Substitutions in a nanobody against a helix-turn-helix regulator

The binder covers a surface made of two helical stretches, the loop that follows the first of them, and the target's C-terminal tail. Aromatic and aliphatic side chains lie there among charged and polar ones. The target is a helix-turn-helix transcriptional regulator from Xanthomonadaceae, possibly one domain of it, and the binder is a 126-residue nanobody. Every structure, and every gain, loss or tie described here, is a computational estimate and not a measurement.

Target sequence: MEPHCTNMLRIGEVCRRTGLSKSQVHRLTADFGFPRPIKLGKRATAWIEAEVESWLQQRITATREVA

Starting nanobody: QVQLQESGGGLVMTGGSLRLSCAVSGRTSSIQSVAWFRQAPGKEREFVSGMRLLFGYTYSADSVKDRFTISRDKTKNTVYLQMNSLKPEDTAVYYCAALAVLNLGGFRNEKDMDYWGQGTQVTVSS

The two are predicted to dock like this:
């Protein structure tokens, strides 16, 4: 079995990596325009790093295709 | 540009099933989401079911989530809406819509969608 690491990102790191504001991340998450978060506890929410990076890469690729 | 073409609509009896197809053509790599909306006569268009293509996440409106399933065939660039246990209140024109990768929006919101098909009629009779 190949081990894998699932890294979780909290809202601050998500914003830092994507350039989105907290309100944008929350709006997009609620509208299914951003990777779905994972509940870590009653009031703790995180995003899977690989999914956030894939979302960002998709935008990079699409931007570069248009240009 | 992206073009969407719905098919599979028609007349069906209450309790019956239909599968709608939405063929996506053009710059398909520029699309992040596909969603189905419907509009009954005299009513506003409403969200039915949607899918984010990258991760395959789906969401369906509460009124249909136990009866309708959205899926896709990536090799054919086609998204499907399997509609089971149809009721007369499901009668509407069904539209396929697509959301571009570069649009900061989500597939649940009609106003965010960048591309629309022409619609296909579904009529459910008693």
């Amino acid at each position: 079995m190949e081990p894998h690491c699932t890294n979780m990102l909290r809202i601050g790191e998500v914003c830092r990596r994507t350039g989105l504001s907290k309100s944008q991340v929350h709006r997009l998450t609620a509208d299914f325009g951003f990777p779905r978060p994972i509940k870590l506890g009653k009031r703790a929410t995180a995003w899977i790093e690989a999914e956030v990076e894939s979302w960002l890469q998709q935008r990079i690729t699409a931007t570069r295709e248009v240009a | 540009q992206v073009q969407l073409q719905e098919s599979g609509g028609g007349l069906v009896m209450t309790g019956g099933s239909l599968r709608l197809s939405c063929a996506v053509s053009g710059r398909t790599s520029s699309i992040q989401s596909v969603a189905w909306f419907r509009q009954a006569p005299g009513k506003e268009r409403e969200f039915v079911s949607g899918m984010r293509l990258l991760f395959g996440y789906t969401y369906s409106a509460d009124s249909v989530k136990d009866r309708f399933t959205i899926s896709r065939d990536k090799t054919k660039n086609t998204v499907y809406l399997q509609m089971n246990s149809l009721k007369p209140e499901d009668t509407a024109v069904y539209y396929c819509a697509a959301l571009a990768v570069l649009n900061l929006g989500g597939f649940r919101n009609e106003k965010d969608m960048d591309y629309w098909g022409q619609g296909t009629q579904v009529t459910v009779s008693s």

Numbering is sequential along each chain and follows no antibody scheme. At the start, the binder's CDR1 reaches target E65 in the tail, CDR2 lies across the target loop from F32 to R36 and the helix bearing E51 and S54, and CDR3 touches both helices. Substitutions are always in the binder, and each design is made from and compared with the working design, the best so far.

The first design carries L54Q in CDR2, and predicted binding is improved. The leucine rested against target S54 and Q58. Glutamine still lies against S54 and also hydrogen bonds to its backbone, so an amide plausibly suits this polar stretch of helix. Elsewhere, binder R108 gains contact with target D31, while binder S29 loses its hydrogen bond to target E65. L54Q enters the working design.

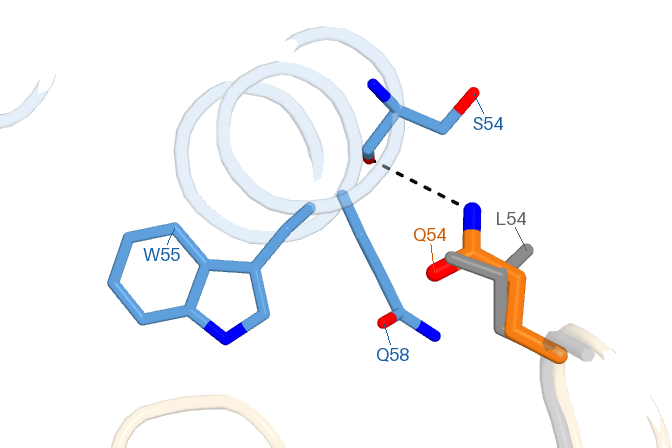
L54Q beside target S54, W55 and Q58, with the old side chain gray, the new one orange and target residues blue. Throughout, dashed lines are the polar contacts of just the one model drawn; a bond that most other predictions lack is treated as absent in the text.

Y57H in CDR2, with L102T and R108Y in CDR3, gives a large predicted loss. Binder Y57 had contacted target P35, R36 and E51, L102 had met R59, A62 and T63, and R108 had engaged A30 through F32. The altered nanobody cannot be placed reliably on the target, so there are no new contacts to show which change matters.

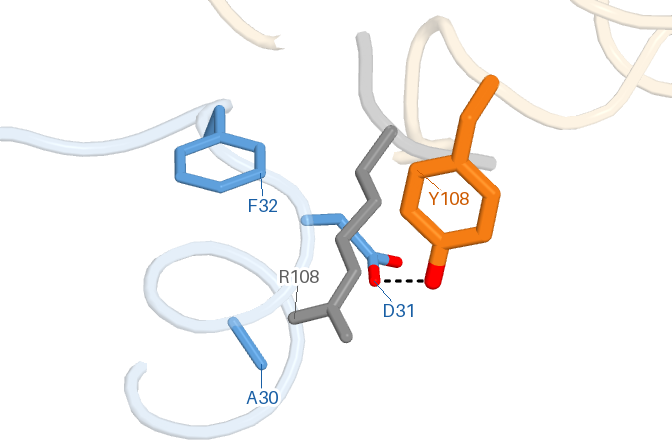
R108Y with target A30, D31 and F32.

Combining Q32E in CDR1 with E110I and D114N in CDR3 ranks better. The glutamine only grazed target G33 and Q58, whereas glutamate forms a salt bridge with target R59. Binder positions 110 and 114 have no stable contact before or after, though binder F47, R52 and Y59 gain packing on the target loop. The charge pair is an appealing explanation, but it is not tested alone. All three substitutions are carried forward.

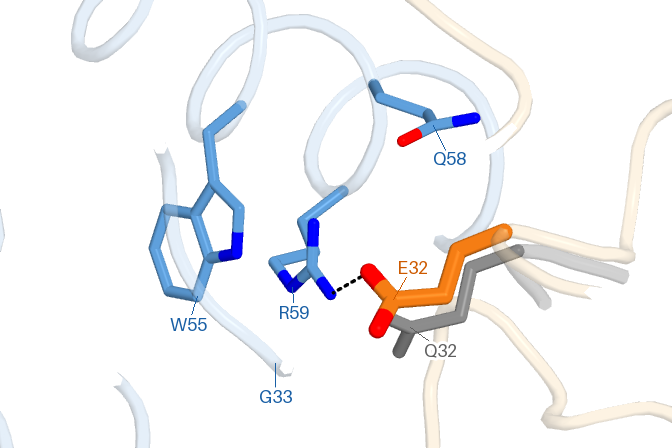
Q32E with target G33, W55, Q58 and R59.

The set Q54S, Y59L and L104I is strongly disfavored by the calculation. In CDR2, the serine trades packing on target S54 for a hydrogen bond to Q58, and the leucine keeps target F32 but loses the tyrosine's packing and hydrogen bond with R36. In CDR3, isoleucine retains target L28 and W55 while exchanging L20 for R59. Either the missing tyrosine or the differently branched hydrophobe could contribute.

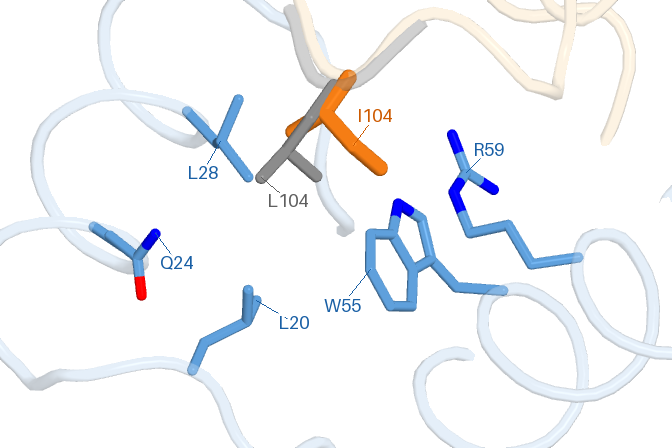
L104I with target L20, Q24, L28, W55 and R59.

R52N in CDR2, together with A100P and G106N in CDR3, produces a predicted gain. Binder R52 lay against target F34, while N52 hydrogen bonds to the backbone of target F32. Binder G106 hardly reached the loop, but N106 packs against target D31 and hydrogen bonds to it. The proline, like the alanine before it, makes no lasting contact. Short amides seem suited to this loop's polar groups, although the pose also shifts and the credit cannot be divided. All three join the working design.

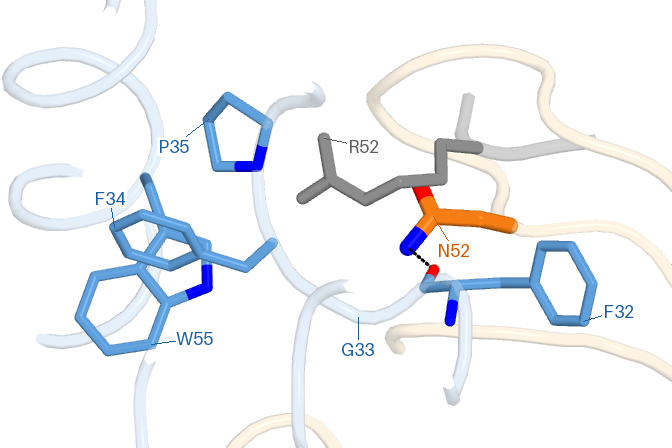
R52N with target F32, G33, F34, P35 and W55.

With E32D, Q54L and L102R, predicted binding is essentially unchanged. The shorter aspartate loses the salt bridge to target R59, leucine replaces hydrogen bonds to target S54 with packing, and the new arginine gives up L102's contact with R59. Binder R27 gains a hydrogen bond to the backbone of target A62. The lost polar contacts may be dispensable here, or their loss may be offset. The working design stays.

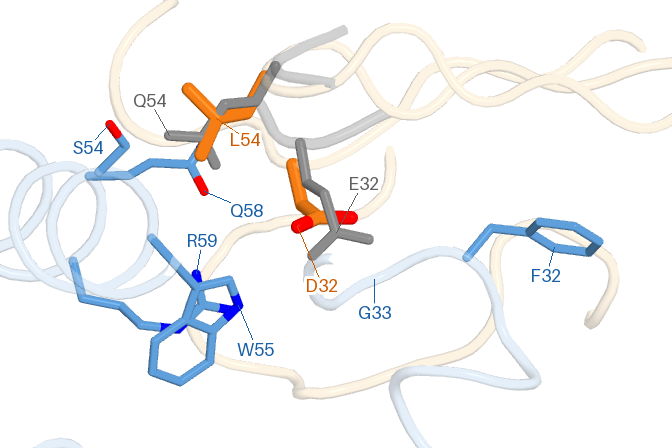
Q54L and E32D with target F32, G33, S54, W55, Q58 and R59.

L102Q alone also ranks about level. The leucine lay against target R59, and glutamine finds no consistent partner, which suggests that this packing contributes little. L102 is retained.

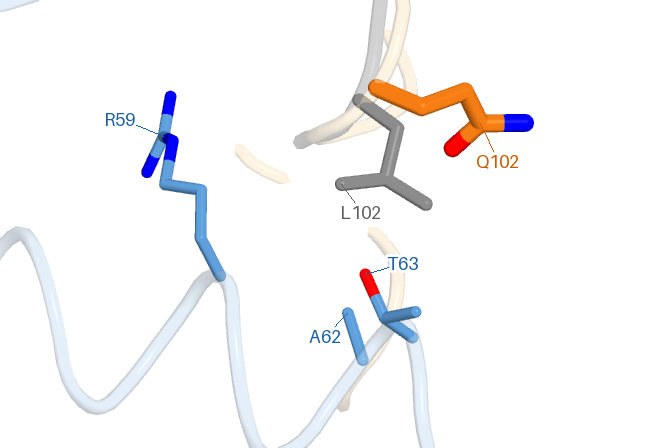
L102Q with target R59, A62 and T63.

F55Y in CDR2, with L104Y and G105T in CDR3, ranks far worse. Binder Y55 keeps the phenylalanine's packing on target P35, E51 and W55 and adds hydrogen bonds to the helix backbone. Binder Y104 keeps target L28 but loses W55 and the leucine's backbone hydrogen bond to target R27. Position 105 only brushes target D31 either way. A poor fit of the ring at 104 is a plausible cause, and the added hydrogen bonds do not rescue the combination.

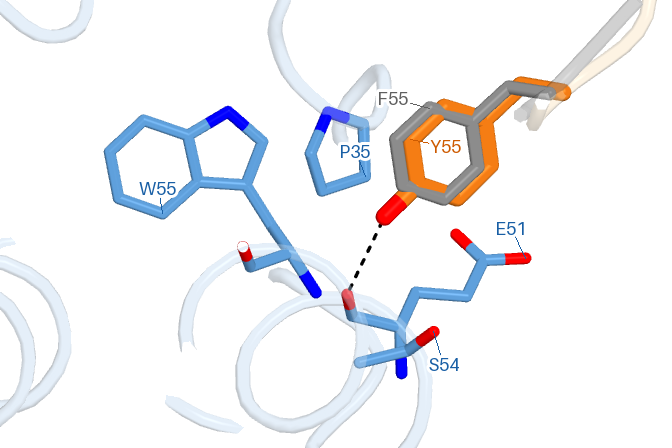
F55Y with target P35, E51, S54 and W55.

Q54N, F55W and L102T together reduce predicted binding. The shorter amide hydrogen bonds to target Q58 instead of S54. The tryptophan keeps target P35 and W55 but exchanges E51 for F34, and the threonine leaves R59 and just grazes T63. Binder Y57 also loses target P35, hinting that the larger ring nearby disturbs CDR2 packing. A salt bridge gained between binder R27 and target E65 is not enough to compensate.

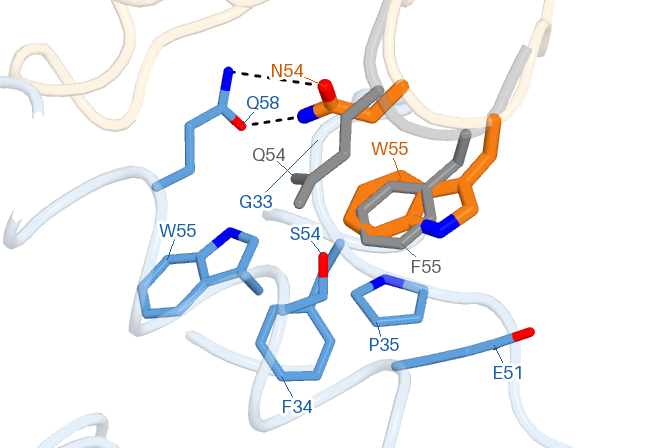
F55W and Q54N with target G33, F34, P35, E51, S54, W55 and Q58.

For N52Y, F107S and R108E, the calculation returns a large loss. All three original residues contacted target F32, and binder R108 also formed a salt bridge with target D31. No dependable pose emerges. Removing an aromatic partner of F32, placing an acid near D31 and crowding position 52 are all possible causes.

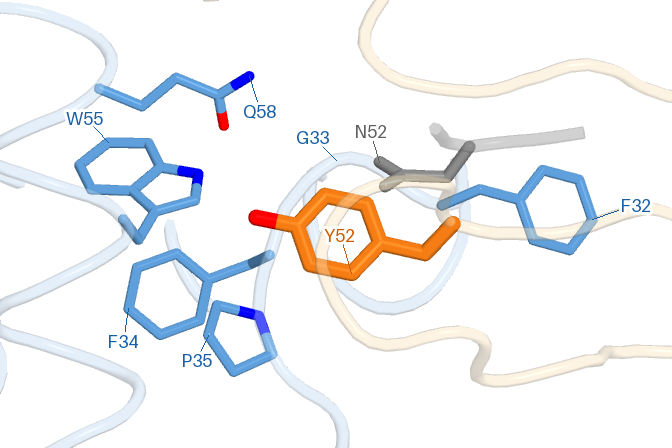
N52Y with target F32, G33, F34, P35, W55 and Q58.

N106H, made alone, ranks worse. Histidine still lies against target D31 but lacks the asparagine's hydrogen bond. This single change supports the inference that a well-placed donor matters here, beyond simply filling the space.

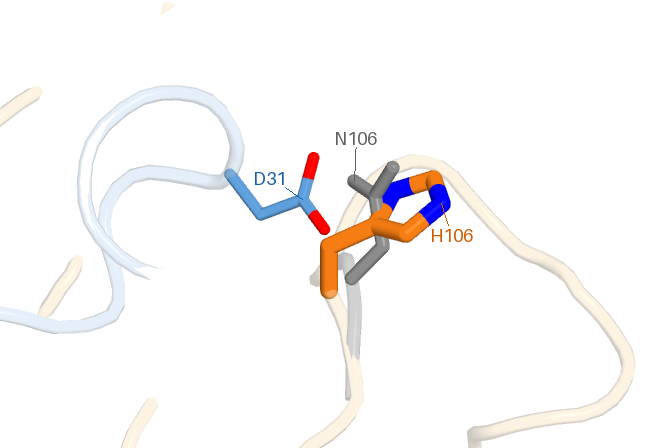
N106H with target D31.

Y57H, Y59T and L102I lower predicted binding sharply. The histidine keeps target F32 and R36, including the hydrogen bond to the R36 backbone, but loses P35. Threonine touches F32 as the tyrosine did, and isoleucine loses the contact with target R59. Binder R27 again pairs with target E65. The smaller CDR2 side chains probably cover the loop less fully, even though most partners remain.

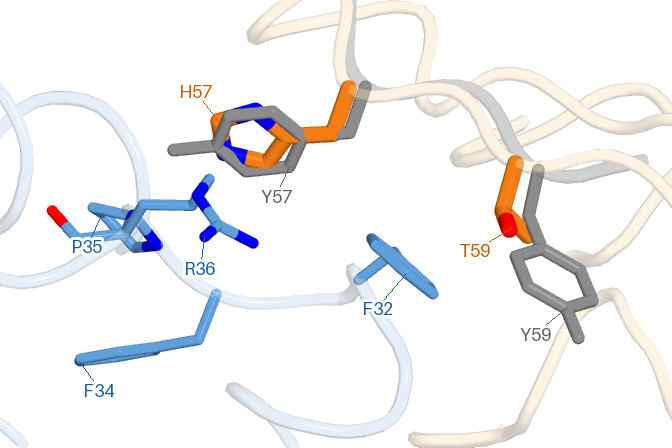
Y57H and Y59T with target F32, F34, P35 and R36.

Y57G by itself brings a large predicted loss. The tyrosine spanned target F32, P35 and R36 and hydrogen bonded to the R36 backbone, while glycine scarcely reaches F32. This isolates position 57 as important, most likely because a broad ring covers the loop, though glycine may also loosen CDR2.

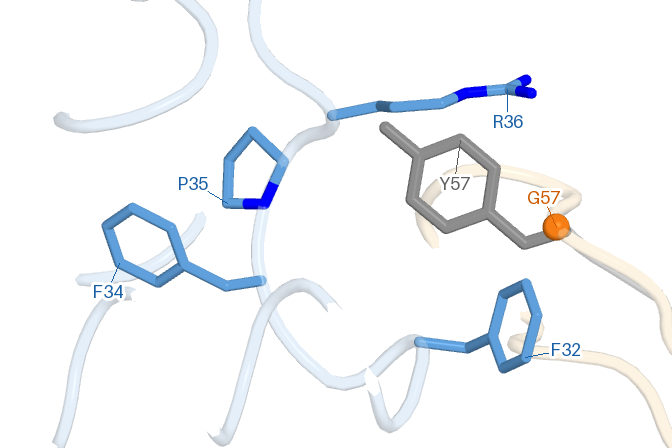
Y57G with target F32, F34, P35 and R36.

The combination of N52Q, Y59I and L102V is disfavored by the calculation. The longer amide loses the hydrogen bond to the backbone of target F32, isoleucine keeps the tyrosine's contact with F32, and valine only skims target R59 and T63. Binder E32 also loses its salt bridge to R59. Amide length may matter at 52, but the effects are not separable.

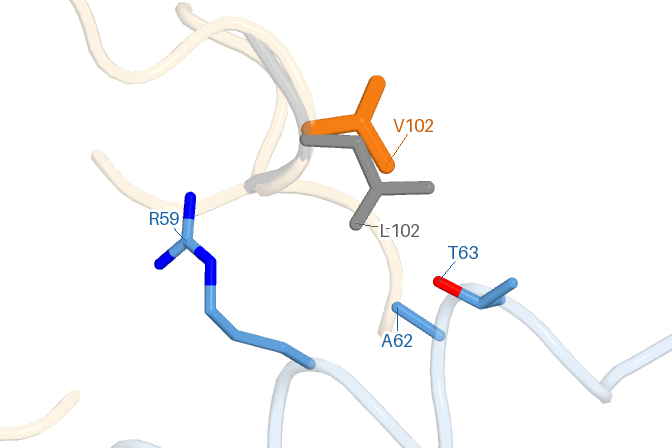
L102V with target R59, A62 and T63.

S29Y in CDR1 leaves predicted binding about where it was. Serine hydrogen bonded to target E65, whereas the tyrosine lies against T61, A62 and E65 and makes a backbone hydrogen bond to Q58. Broader contact near the tail brings no evident benefit, and S29 stays.

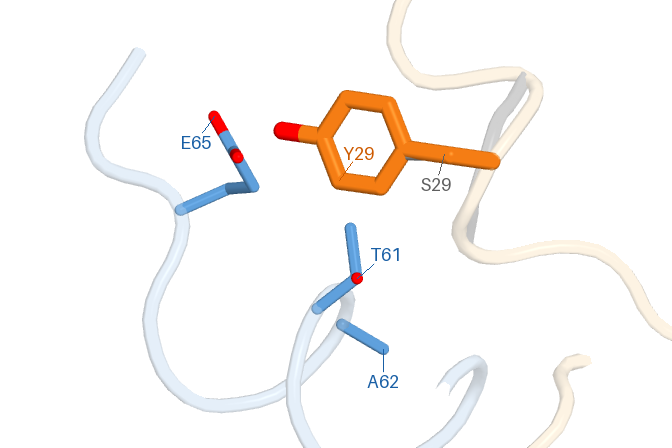
S29Y with target T61, A62 and E65.

I31V in CDR1, with L104T and G105D in CDR3, ranks much worse. Position 31 remains marginal to target Q58, and binder L102 moves from target R59 to T63. The threonine keeps target L28 but loses W55 and the backbone hydrogen bond to R27, as tyrosine did at this position. The aspartate sits at the fringe of target D31, where like charges may repel. Weaker hydrophobic packing at 104 could also explain the loss.

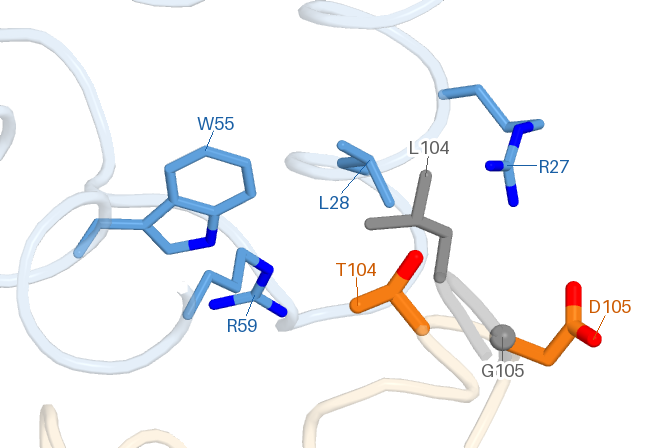
L104T and G105D with target R27, L28, W55 and R59.

L102A has no appreciable predicted effect. Alanine drops the leucine's contact with target R59 and makes no other. Together with L102Q, this suggests that the side chain at 102 was not the main problem in the disfavored combinations that changed it. The working design is kept.

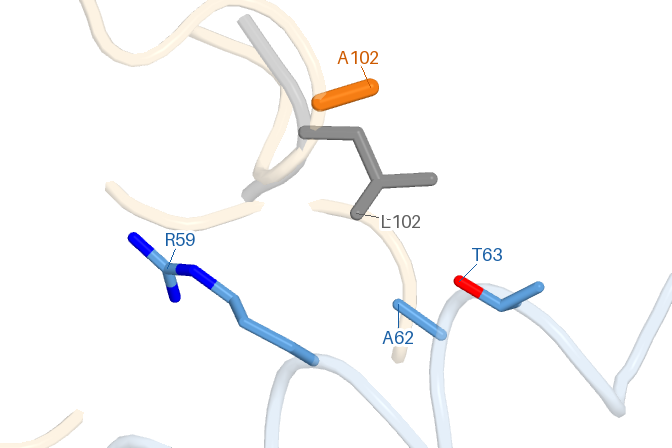
L102A with target R59, A62 and T63.

S30Y, F55I and G105R are heavily disfavored by the calculation. Binder S30 and G105 had only glancing contact with target A62 and D31, respectively, while F55 packed against P35, E51 and W55. The new complex is too uncertain to interpret, so losing the ring cannot be distinguished from adding bulk at the other two sites.

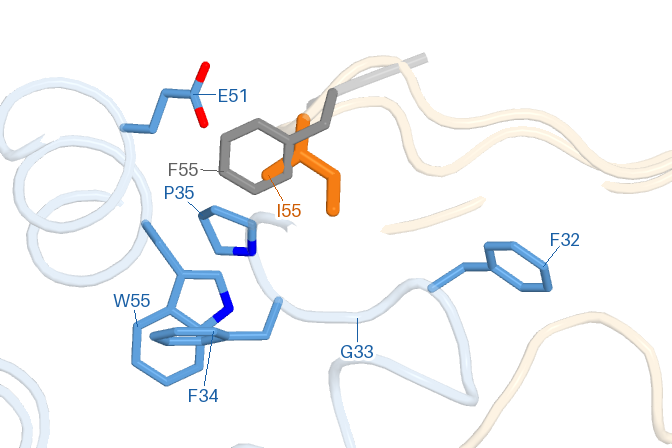
F55I with target F32, G33, F34, P35, E51 and W55.

The best design overall carries Q32E, R52N, L54Q, A100P, G106N, E110I and D114N. It ranks far better than the starting nanobody, and its interface is predicted with confidence.

Final nanobody: QVQLQESGGGLVMTGGSLRLSCAVSGRTSSIESVAWFRQAPGKEREFVSGMNLQFGYTYSADSVKDRFTISRDKTKNTVYLQMNSLKPEDTAVYYCAALPVLNLGNFRNIKDMNYWGQGTQVTVSS

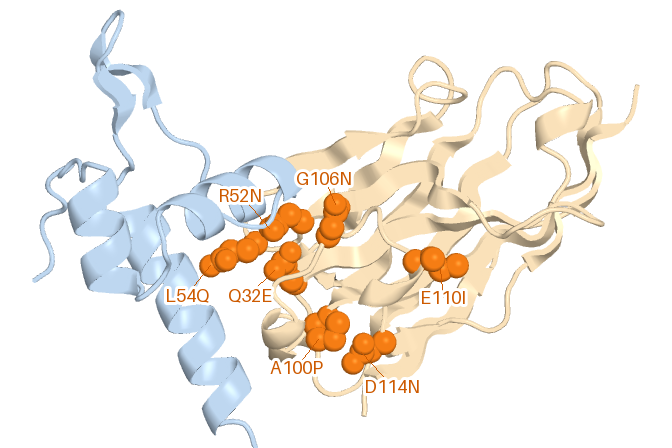
The whole final complex, with the target pale blue, the binder pale orange and side chains that differ from the start as orange spheres.

Against this target, the predictions favor aromatic cover over F32, P35, R36 and W55. Binder Y57 has the clearest support, with F55, Y59 and F107 completing that cover. They also favor leucine at binder 104 against target L28 and W55, and glycine at 105. Every design changing 55, 59, 104, 105 or 107 ranks worse, although none changes one of them alone.

Around this core, the predictions favor polar side chains of suitable reach: asparagine at binder 106 for target D31 and, less certainly, asparagine at 52 for the F32 backbone and arginine at 108 for D31. Glutamine at binder 54 and glutamate at 32 suit target S54 and R59, though a design lacking both ranks about the same. Binder 29 and 102 tolerate the changes tried singly, without gain. The calculation argues against shrinking Y57 or losing the hydrogen bond from N106, and more tentatively against reshaping L104 or placing acids near target D31.